The starting design is a 118-residue nanobody (VHH) modelled against a CheY or CheY-like receiver domain from Algoriphagus, which may be one domain of a larger protein. It lies across a helix of the target, with all three CDR loops in contact. Every structure and every effect on binding described here is inferred by computation, and none has been measured.

Target sequence: MQILLIEDDLLEQARFSQTLALLHFEIIIIHAEDGQEALDILTTAKTLPNLILLDLNMPRLNGIEFLKKIRTMPNLKLIPVVVFSTSTNLSDINSCYELGIASFIQKPFDHKLYKETVKSLINYWSIRTLHTITPK

Starting design: EVQLVESGGGLVQPGGSLRLSCTASGMEPLNYVMGWYRQAPGNQRELAATIDFFGNAKYADSVKGRFTISRDKNTVYLQMNSLKPEDTAVYYCHLVFFTEDLEELEYWGQGTQVTVSS

Predicted structure:
């Protein structure tokens, strides 16, 4: 399974990667620091990610603009997006759901709950990724 | 028992180059962020450059295009080109990584002086 992680904070990127390692998940992580880098990756990639994990809590509001852009692109609009953010802003939450995100998950501050949340997220999407594979 | 060993500082003329290195010993963390912060006299410590385990780098605006951060295993290098007098500072190696309980651990080097003067 391949995840595109959109996160501008290098420490948060490292926390997610370390959590996957501790859980013994063999997940390919592609990093983007903002929405534009994510678009560049998606438009030039030969293999698309199975899941986009998006943090809205960035210095710029690239996350919502990123969502708007990919939802207009036929080859990218069906990739599931899970927002993983510390934001509790109801307007942002509503805007993301209107743009067709699969889920909005509030990023826990507690280390143990963070690990459990990531475990649940990966286990769920690993099953869903199998459903998108075309059987022979 | 993590130790940061810094080297490469010194005195250089404007327009010159220096290469700083920092080796983390005492452990081999899988996912880390390493880099350099600098502090000029009378100023607060500020970021110069950082790099993560995957090679993603960030630079202060004041050094973009002149400094290049790179890594090789547990050693981080800062190539500093086109040095200016305003780059004069103590440069501190900085390491952050996470334990198996996801606790954030932070280490600082002792600092190495970089002086850009005629």

Residues are numbered sequentially along each chain, not by an antibody scheme. In CDR1, binder Asn31 rests on target Ala14, Ser17 and Gln18 and hydrogen bonds to Gln18, while binder Val33 covers target Leu10 and Leu11. In CDR2, Lys58 lies against target Leu10 and hydrogen bonds to the backbone of target Asp8. CDR3 places Val96 on target Leu11, Phe98 on target Leu11, Ala14 and Arg15, and Glu100 on target Leu22. Binder Leu102 reaches from this central helix to target His111 on a second helix, and binder Glu104 forms a salt bridge with target Arg15.

Round 1 tests p.Asn56Thr in CDR2, where the asparagine only grazes target Leu10, Gln13 and His31. Predicted affinity falls, and the starting sequence remains the working design. The mutant cannot be placed reliably on the target, so there are no new contacts to explain the loss.

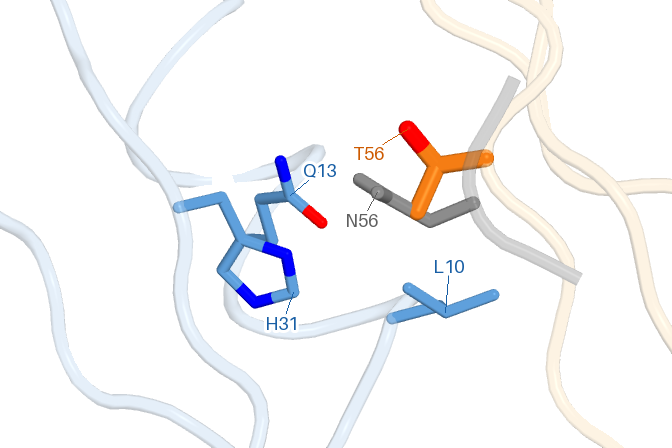
Binder p.Asn56Thr beside target Leu10, Gln13 and His31, with the old side chain in gray, the new one in orange and target residues in blue. Here and below, any dashes link polar atoms that lie close in one sampled model; a bond that most other predictions lack is treated as absent in the text.

Round 2 makes p.Asp52Ser, replacing a CDR2 aspartate that lightly touches target Leu10 and Gln13. Computed binding goes up sharply, and this becomes the working design. Serine makes the same faint contacts. Elsewhere, binder Phe98 gains packing on target Gln18, binder Asn31 leaves target Ala14, and the salt bridge from binder Glu104 is lost. A plausible reason for the gain is that a carboxylate beside a leucine gives up water without finding a charged partner, a cost that a small, neutral serine largely avoids.

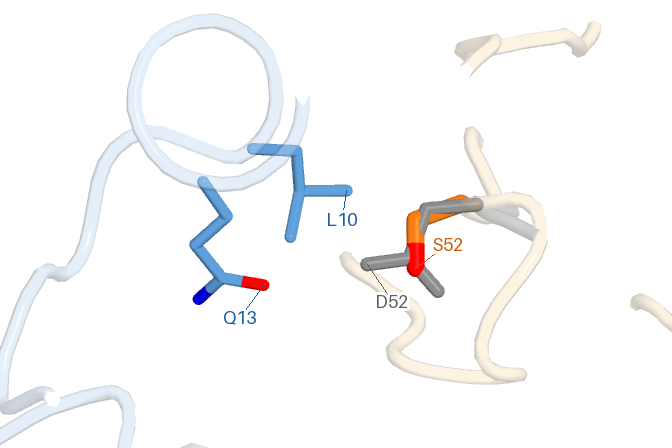
Binder p.Asp52Ser with target Leu10 and Gln13.

Round 3 introduces p.Met34Leu at a CDR1 position with no lasting target contact. The mutation is predicted to be deleterious and is dropped. Leucine does not engage the target either. This position usually points into the nanobody core, so a change in shape may disturb the support beneath the loop.

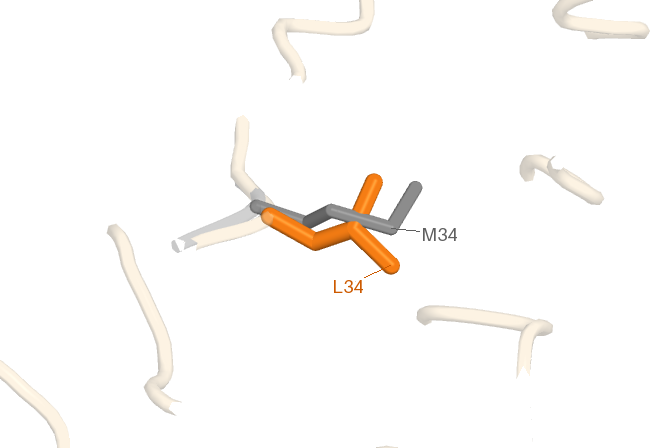
Binder p.Met34Leu, with no target residue near enough to be drawn.

In round 4 the mutation is p.Asp101Leu, at a CDR3 residue whose backbone hydrogen bonds to target His111. It is predicted to be neutral, and the working design keeps aspartate. Leucine only brushes His111, while binder Asn31 regains target Ala14 and the backbone of binder Phe98 bonds to target Gln18. These small gains and losses may cancel.

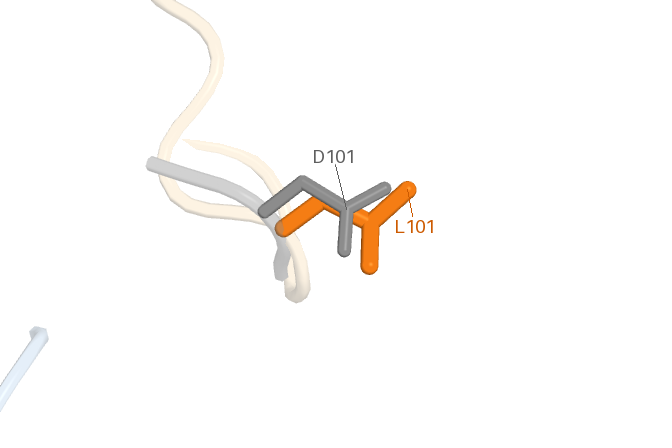
Binder p.Asp101Leu, with no target residue within drawing range.

Round 5 tries p.Ile51Val in CDR2, where isoleucine has only marginal contact with target Leu10. Computed binding goes down, so isoleucine stays. Valine keeps that marginal contact, and binder Leu102 even gains packing on target Tyr114. The contacts do not account for the decline; the missing methyl group may matter inside the nanobody.

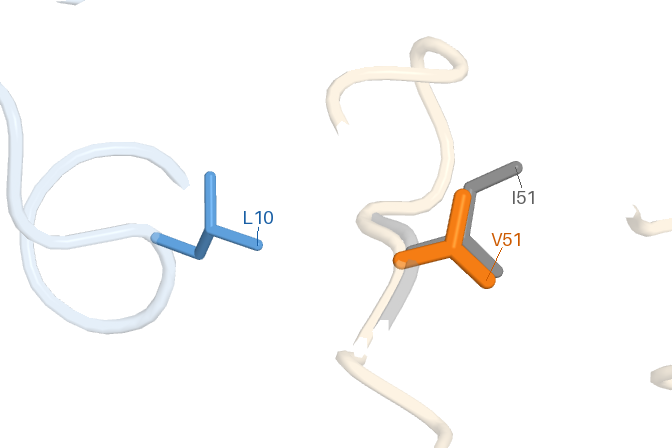
Binder p.Ile51Val near target Leu10.

Round 6 turns to p.Leu102Gln. This CDR3 leucine nestles against target Gln18, Leu22 and His111, and its backbone hydrogen bonds to His111. Predicted affinity falls steeply, and the mutation is discarded. No dependable binding arrangement emerges. The leucine probably fills a largely nonpolar spot between two target helices, where an amide would be costly to bury.

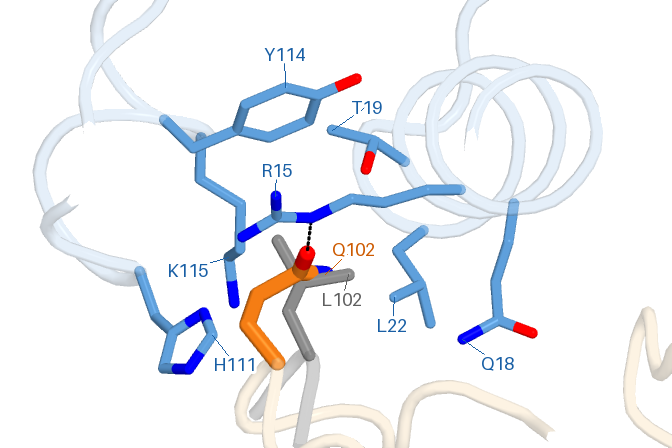
Binder p.Leu102Gln among target Arg15, Gln18, Thr19, Leu22, His111, Tyr114 and Lys115.

Round 7 combines p.Asn56Thr/p.Phe98Arg. In the working design, binder Asn56 hydrogen bonds to target Gln13, and binder Phe98 lies over target Leu11, Ala14, Arg15 and Gln18. The pair is predicted to destabilize the complex severely and is not kept. The mutant's position on the target is uncertain. Arginine would remove a broad aromatic surface and bring positive charge near target Arg15, but this round cannot divide the loss between the two mutations.

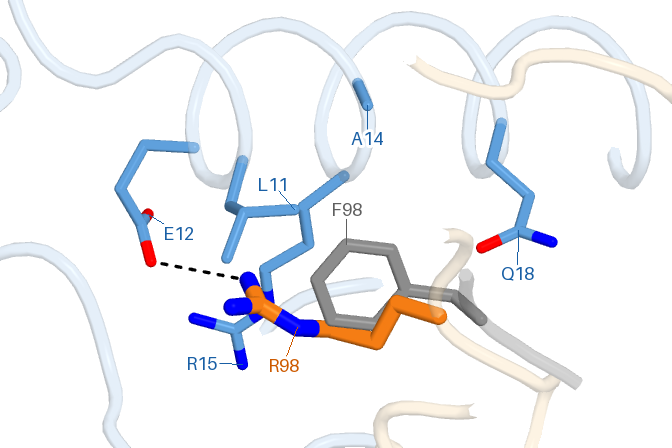
Binder p.Phe98Arg with target Leu11, Glu12, Ala14, Arg15 and Gln18.

Round 8 applies p.Phe98Gln alone, replacing the same CDR3 ring over target Leu11, Ala14, Arg15 and Gln18. It is predicted to be highly damaging, and phenylalanine stays. Again the model gives no trustworthy placement. Since an uncharged replacement is enough for a large loss, the ring itself probably matters, covering the target's leucine, its alanine and the aliphatic stem of its arginine.

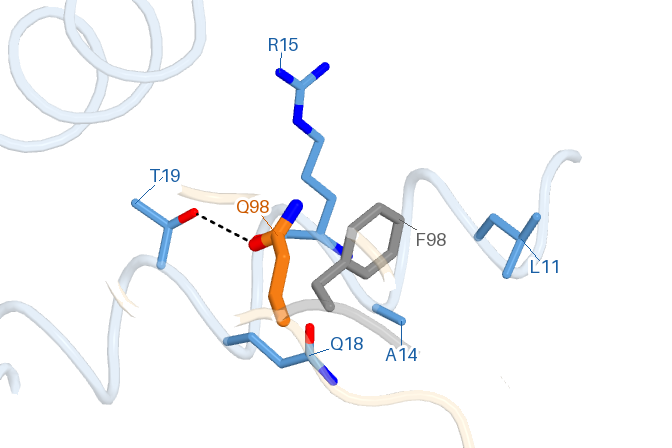
Binder p.Phe98Gln with target Leu11, Ala14, Arg15, Gln18 and Thr19.

Round 9 tests p.Val33Ile in CDR1, where valine sits on target Leu10 and Leu11. Predicted affinity falls, leaving the working design unchanged. Isoleucine keeps both contacts and also reaches target Ala14. Touching more need not mean fitting better, and the extra methyl group may crowd a space that valine already fills.

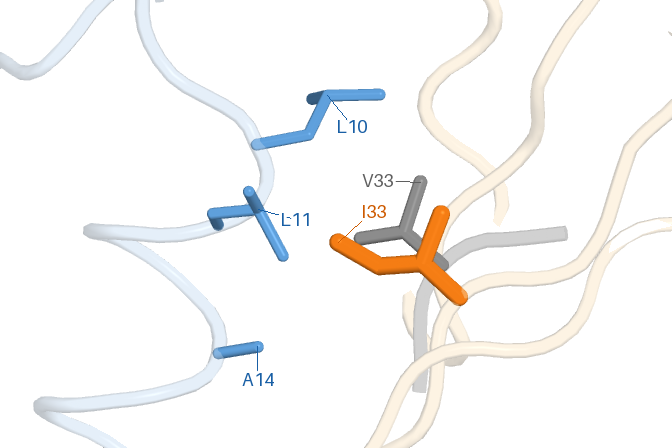
Binder p.Val33Ile against target Leu10, Leu11 and Ala14.

Round 10 pairs p.Asn31Lys/p.Glu104Pro. Binder Asn31 rests on target Ser17 and Gln18 and hydrogen bonds to the latter, while binder Glu104 now only skims target Leu11 and Arg15. Computed binding goes down by a wide margin, and neither mutation is retained. Lysine packs against Ser17 alone, proline grazes target His111, and binder Phe98 gains a backbone bond to target Gln18. Losing the asparagine's hold on Gln18 could be responsible, as could proline's restriction of the CDR3 backbone.

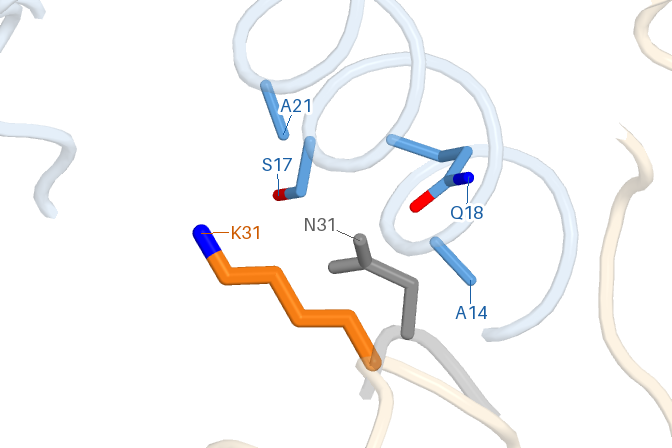
Binder p.Asn31Lys facing target Ala14, Ser17, Gln18 and Ala21.

Round 11 makes p.Val33Ala, again at the valine covering target Leu10 and Leu11. The change is predicted to be deleterious and is set aside. Alanine holds no steady contact, and the nanobody shifts. Binder Phe53 settles on target Leu10 and Ala14, and binder Asn31 moves its hydrogen bond from target Gln18 to Ser17. The bonds from binder Asn56 and Lys58 to target Gln13 and Asp8 disappear. Taken with the isoleucine result, this suggests a site sized for valine.

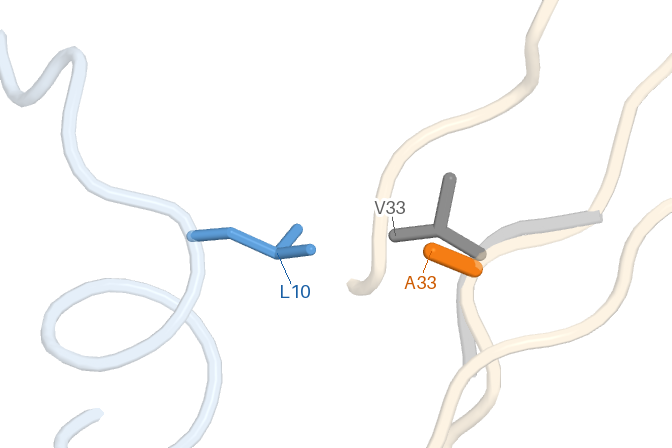
Binder p.Val33Ala near target Leu10, with the old binder laid onto the new pose.

Round 12 brings p.Val96Tyr/p.Glu100Arg into CDR3, where valine contacts target Leu11 and glutamate lies along target Leu22. Together they are predicted to be severely damaging, and both are dropped. The modelled complex is too uncertain to read contacts from. Tyrosine may be too bulky for the space beside Leu11, or the charge reversal may be unfavorable near the target's basic residues; the two effects are not separated.

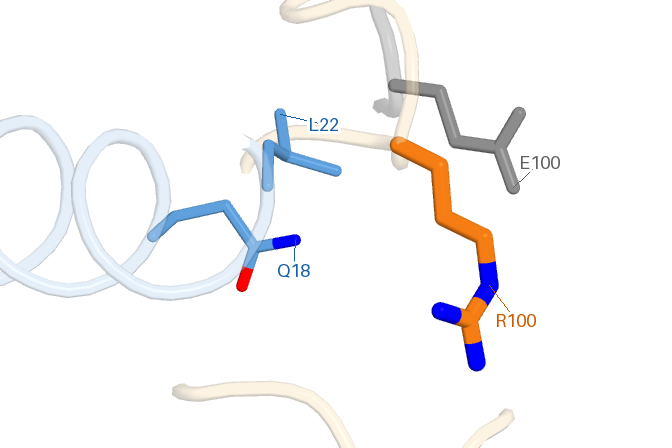
Binder p.Glu100Arg with target Gln18 and Leu22.

Round 13 tests p.Thr99Gln/p.Leu102Val. Binder Thr99 is at the fringe of target Gln18 and Leu22, while binder Leu102 packs against both and against target His111, its backbone hydrogen bond partner. Predicted affinity falls, and the working design stands. Glutamine just reaches Leu22, valine rests instead on target Arg15 and Lys115, and binder Phe98 loses target Leu11. The shorter valine may be unable to fill the leucine's site, though a contribution from position 99 cannot be excluded.

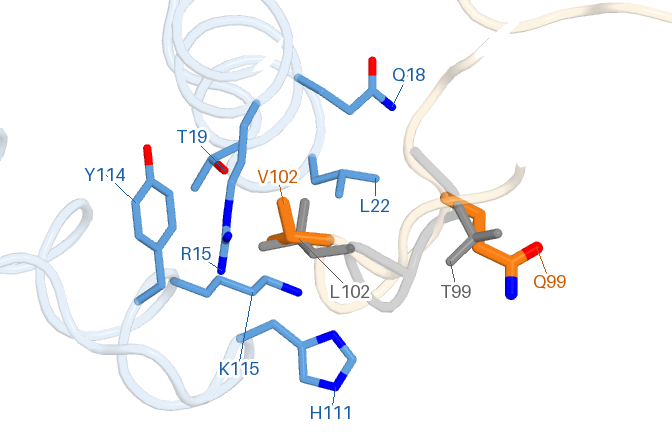
Binder p.Thr99Gln/p.Leu102Val with target Arg15, Gln18, Thr19, Leu22, His111, Tyr114 and Lys115.

Round 14 combines p.Asn31Phe/p.Thr99Asp. The asparagine contacts target Ser17 and Gln18, with a hydrogen bond to Gln18, and the threonine lightly touches target Gln18 and Leu22. The pair is predicted to be beneficial, and both mutations enter the working design. Phenylalanine spreads over target Ala14, Ser17 and Gln18, aspartate stays as peripheral as threonine, and the backbone of binder Phe98 bonds to Gln18. Broader coverage of the helix by the ring is a reasonable explanation, but neither mutation is tested alone.

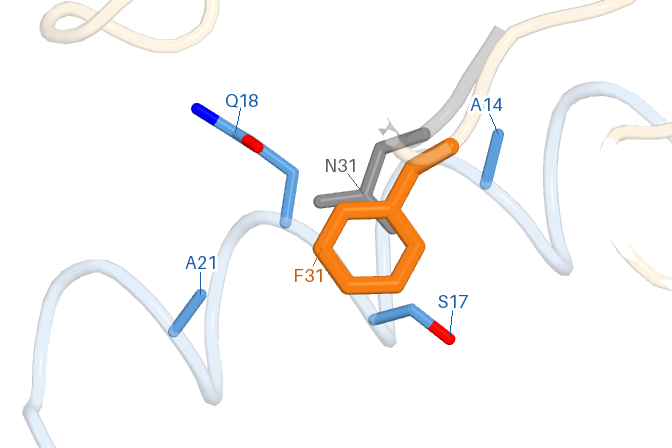
Binder p.Asn31Phe facing target Ala14, Ser17, Gln18 and Ala21.

Round 15 introduces p.Leu102Asn, at the leucine that still contacts target Gln18, Leu22 and His111 and bonds to His111 through its backbone. This is predicted to destabilize the complex, so leucine is retained. Asparagine packs against target Arg15 and His111, hydrogen bonding to the former and to the backbone of the latter. Meanwhile binder Phe31 loses target Ala14, and binder Phe98 loses both its packing and its bond with target Gln18. The new polar contacts apparently cannot replace a nonpolar side chain long enough to reach Leu22, a reading that also fits glutamine and valine.

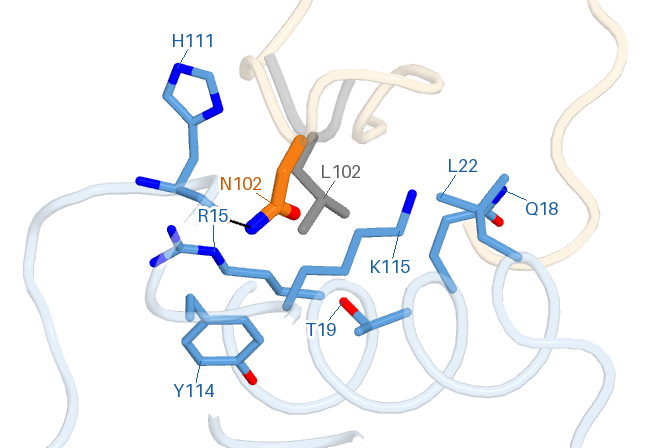
Binder p.Leu102Asn among target Arg15, Gln18, Thr19, Leu22, His111, Tyr114 and Lys115.

Round 16 makes p.Phe54Leu in CDR2, where the ring leans on target Ser17 and His31. Predicted affinity rises, and the mutation joins the working design. Leucine keeps only His31, but neighboring binder Phe53 now packs against target Gln13, Ala14 and Ser17. Binder Asn56 loses its bond to target Gln13, and binder Phe98 its packing on target Gln18. The smaller side chain may give Phe53 room to settle onto the helix, outweighing those losses.

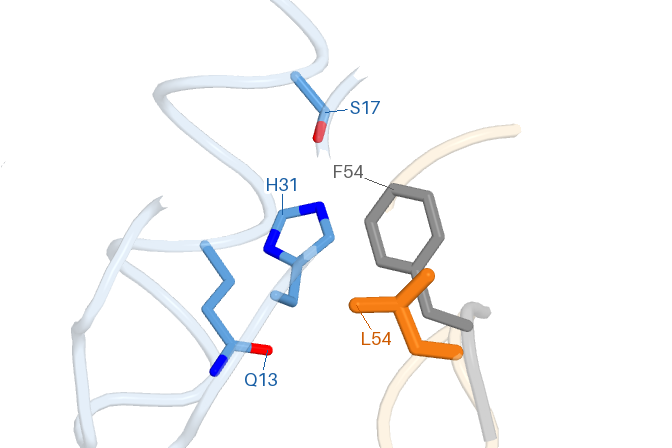
Binder p.Phe54Leu with target Gln13, Ser17 and His31.

Round 17 returns to p.Asn56Thr, with the asparagine now touching and hydrogen bonding to target Glu33. The mutation is predicted to be tolerated, with essentially no change, and is not carried forward. Threonine rests on target Leu10 instead, perhaps trading a polar contact for a nonpolar one of similar worth. The same mutation lowers computed binding in round 1, so its effect appears to depend on the surrounding residues.

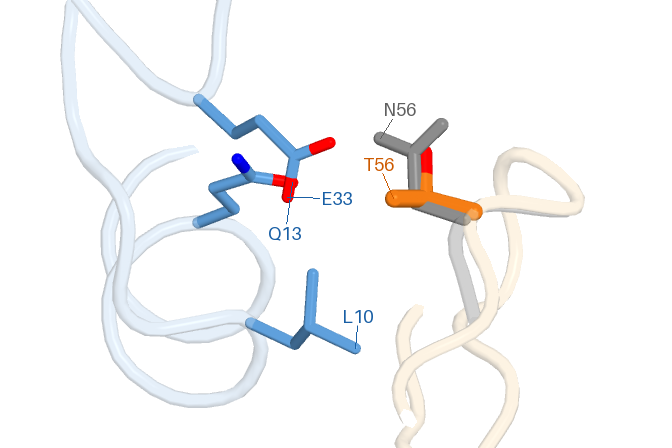
Binder p.Asn56Thr with target Leu10, Gln13 and Glu33.

The best design overall is the working design from round 16, carrying p.Asn31Phe/p.Asp52Ser/p.Phe54Leu/p.Thr99Asp. Its predicted binding is far better than that of the starting design, and its interface is modelled with confidence.

Final design: EVQLVESGGGLVQPGGSLRLSCTASGMEPLFYVMGWYRQAPGNQRELAATISFLGNAKYADSVKGRFTISRDKNTVYLQMNSLKPEDTAVYYCHLVFFDEDLEELEYWGQGTQVTVSS

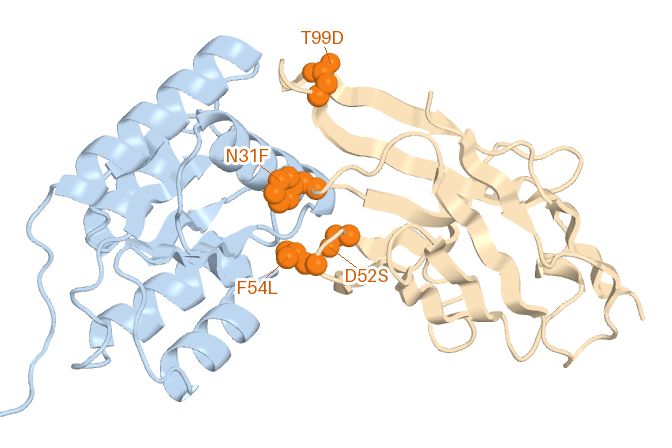
The whole final complex, with the target in pale blue, the binder in pale orange and the side chains that differ from the start as orange spheres.

For this target, the predictions favor well-fitted nonpolar side chains along the helical face from target Leu10 to Leu22. The clearest preferences in the binder are phenylalanine at 98 over target Leu11, Ala14 and Arg15, leucine at 102 between target Leu22 and His111, and valine at 33 on target Leu10 and Leu11. Binder Val96 adds to the cover of target Leu11. Binder Phe31 spans target Ala14, Ser17, Gln18 and Ala21 in the final model, although its predicted benefit is seen only together with binder Asp99.

In CDR2, the predictions favor a small, neutral serine at 52 beside target Leu10, and leucine at 54 on target His31, with binder Phe53 lying on the helix. Polar contacts border this patch: binder Asn56 hydrogen bonds to target Glu33, and binder Lys58 forms a salt bridge with Glu33 while bonding to the backbone of target Asp8. The CDR3 backbone adds hydrogen bonds to target Gln18 and His111.

The predictions disfavor polar replacements at binder positions 98 and 102, even ones that add hydrogen bonds, as well as aspartate at 52 and a larger or smaller residue than valine at 33. They also argue for leaving binder Met34 and Ile51 alone, since conservative changes there lower computed binding despite little or no contact with the target.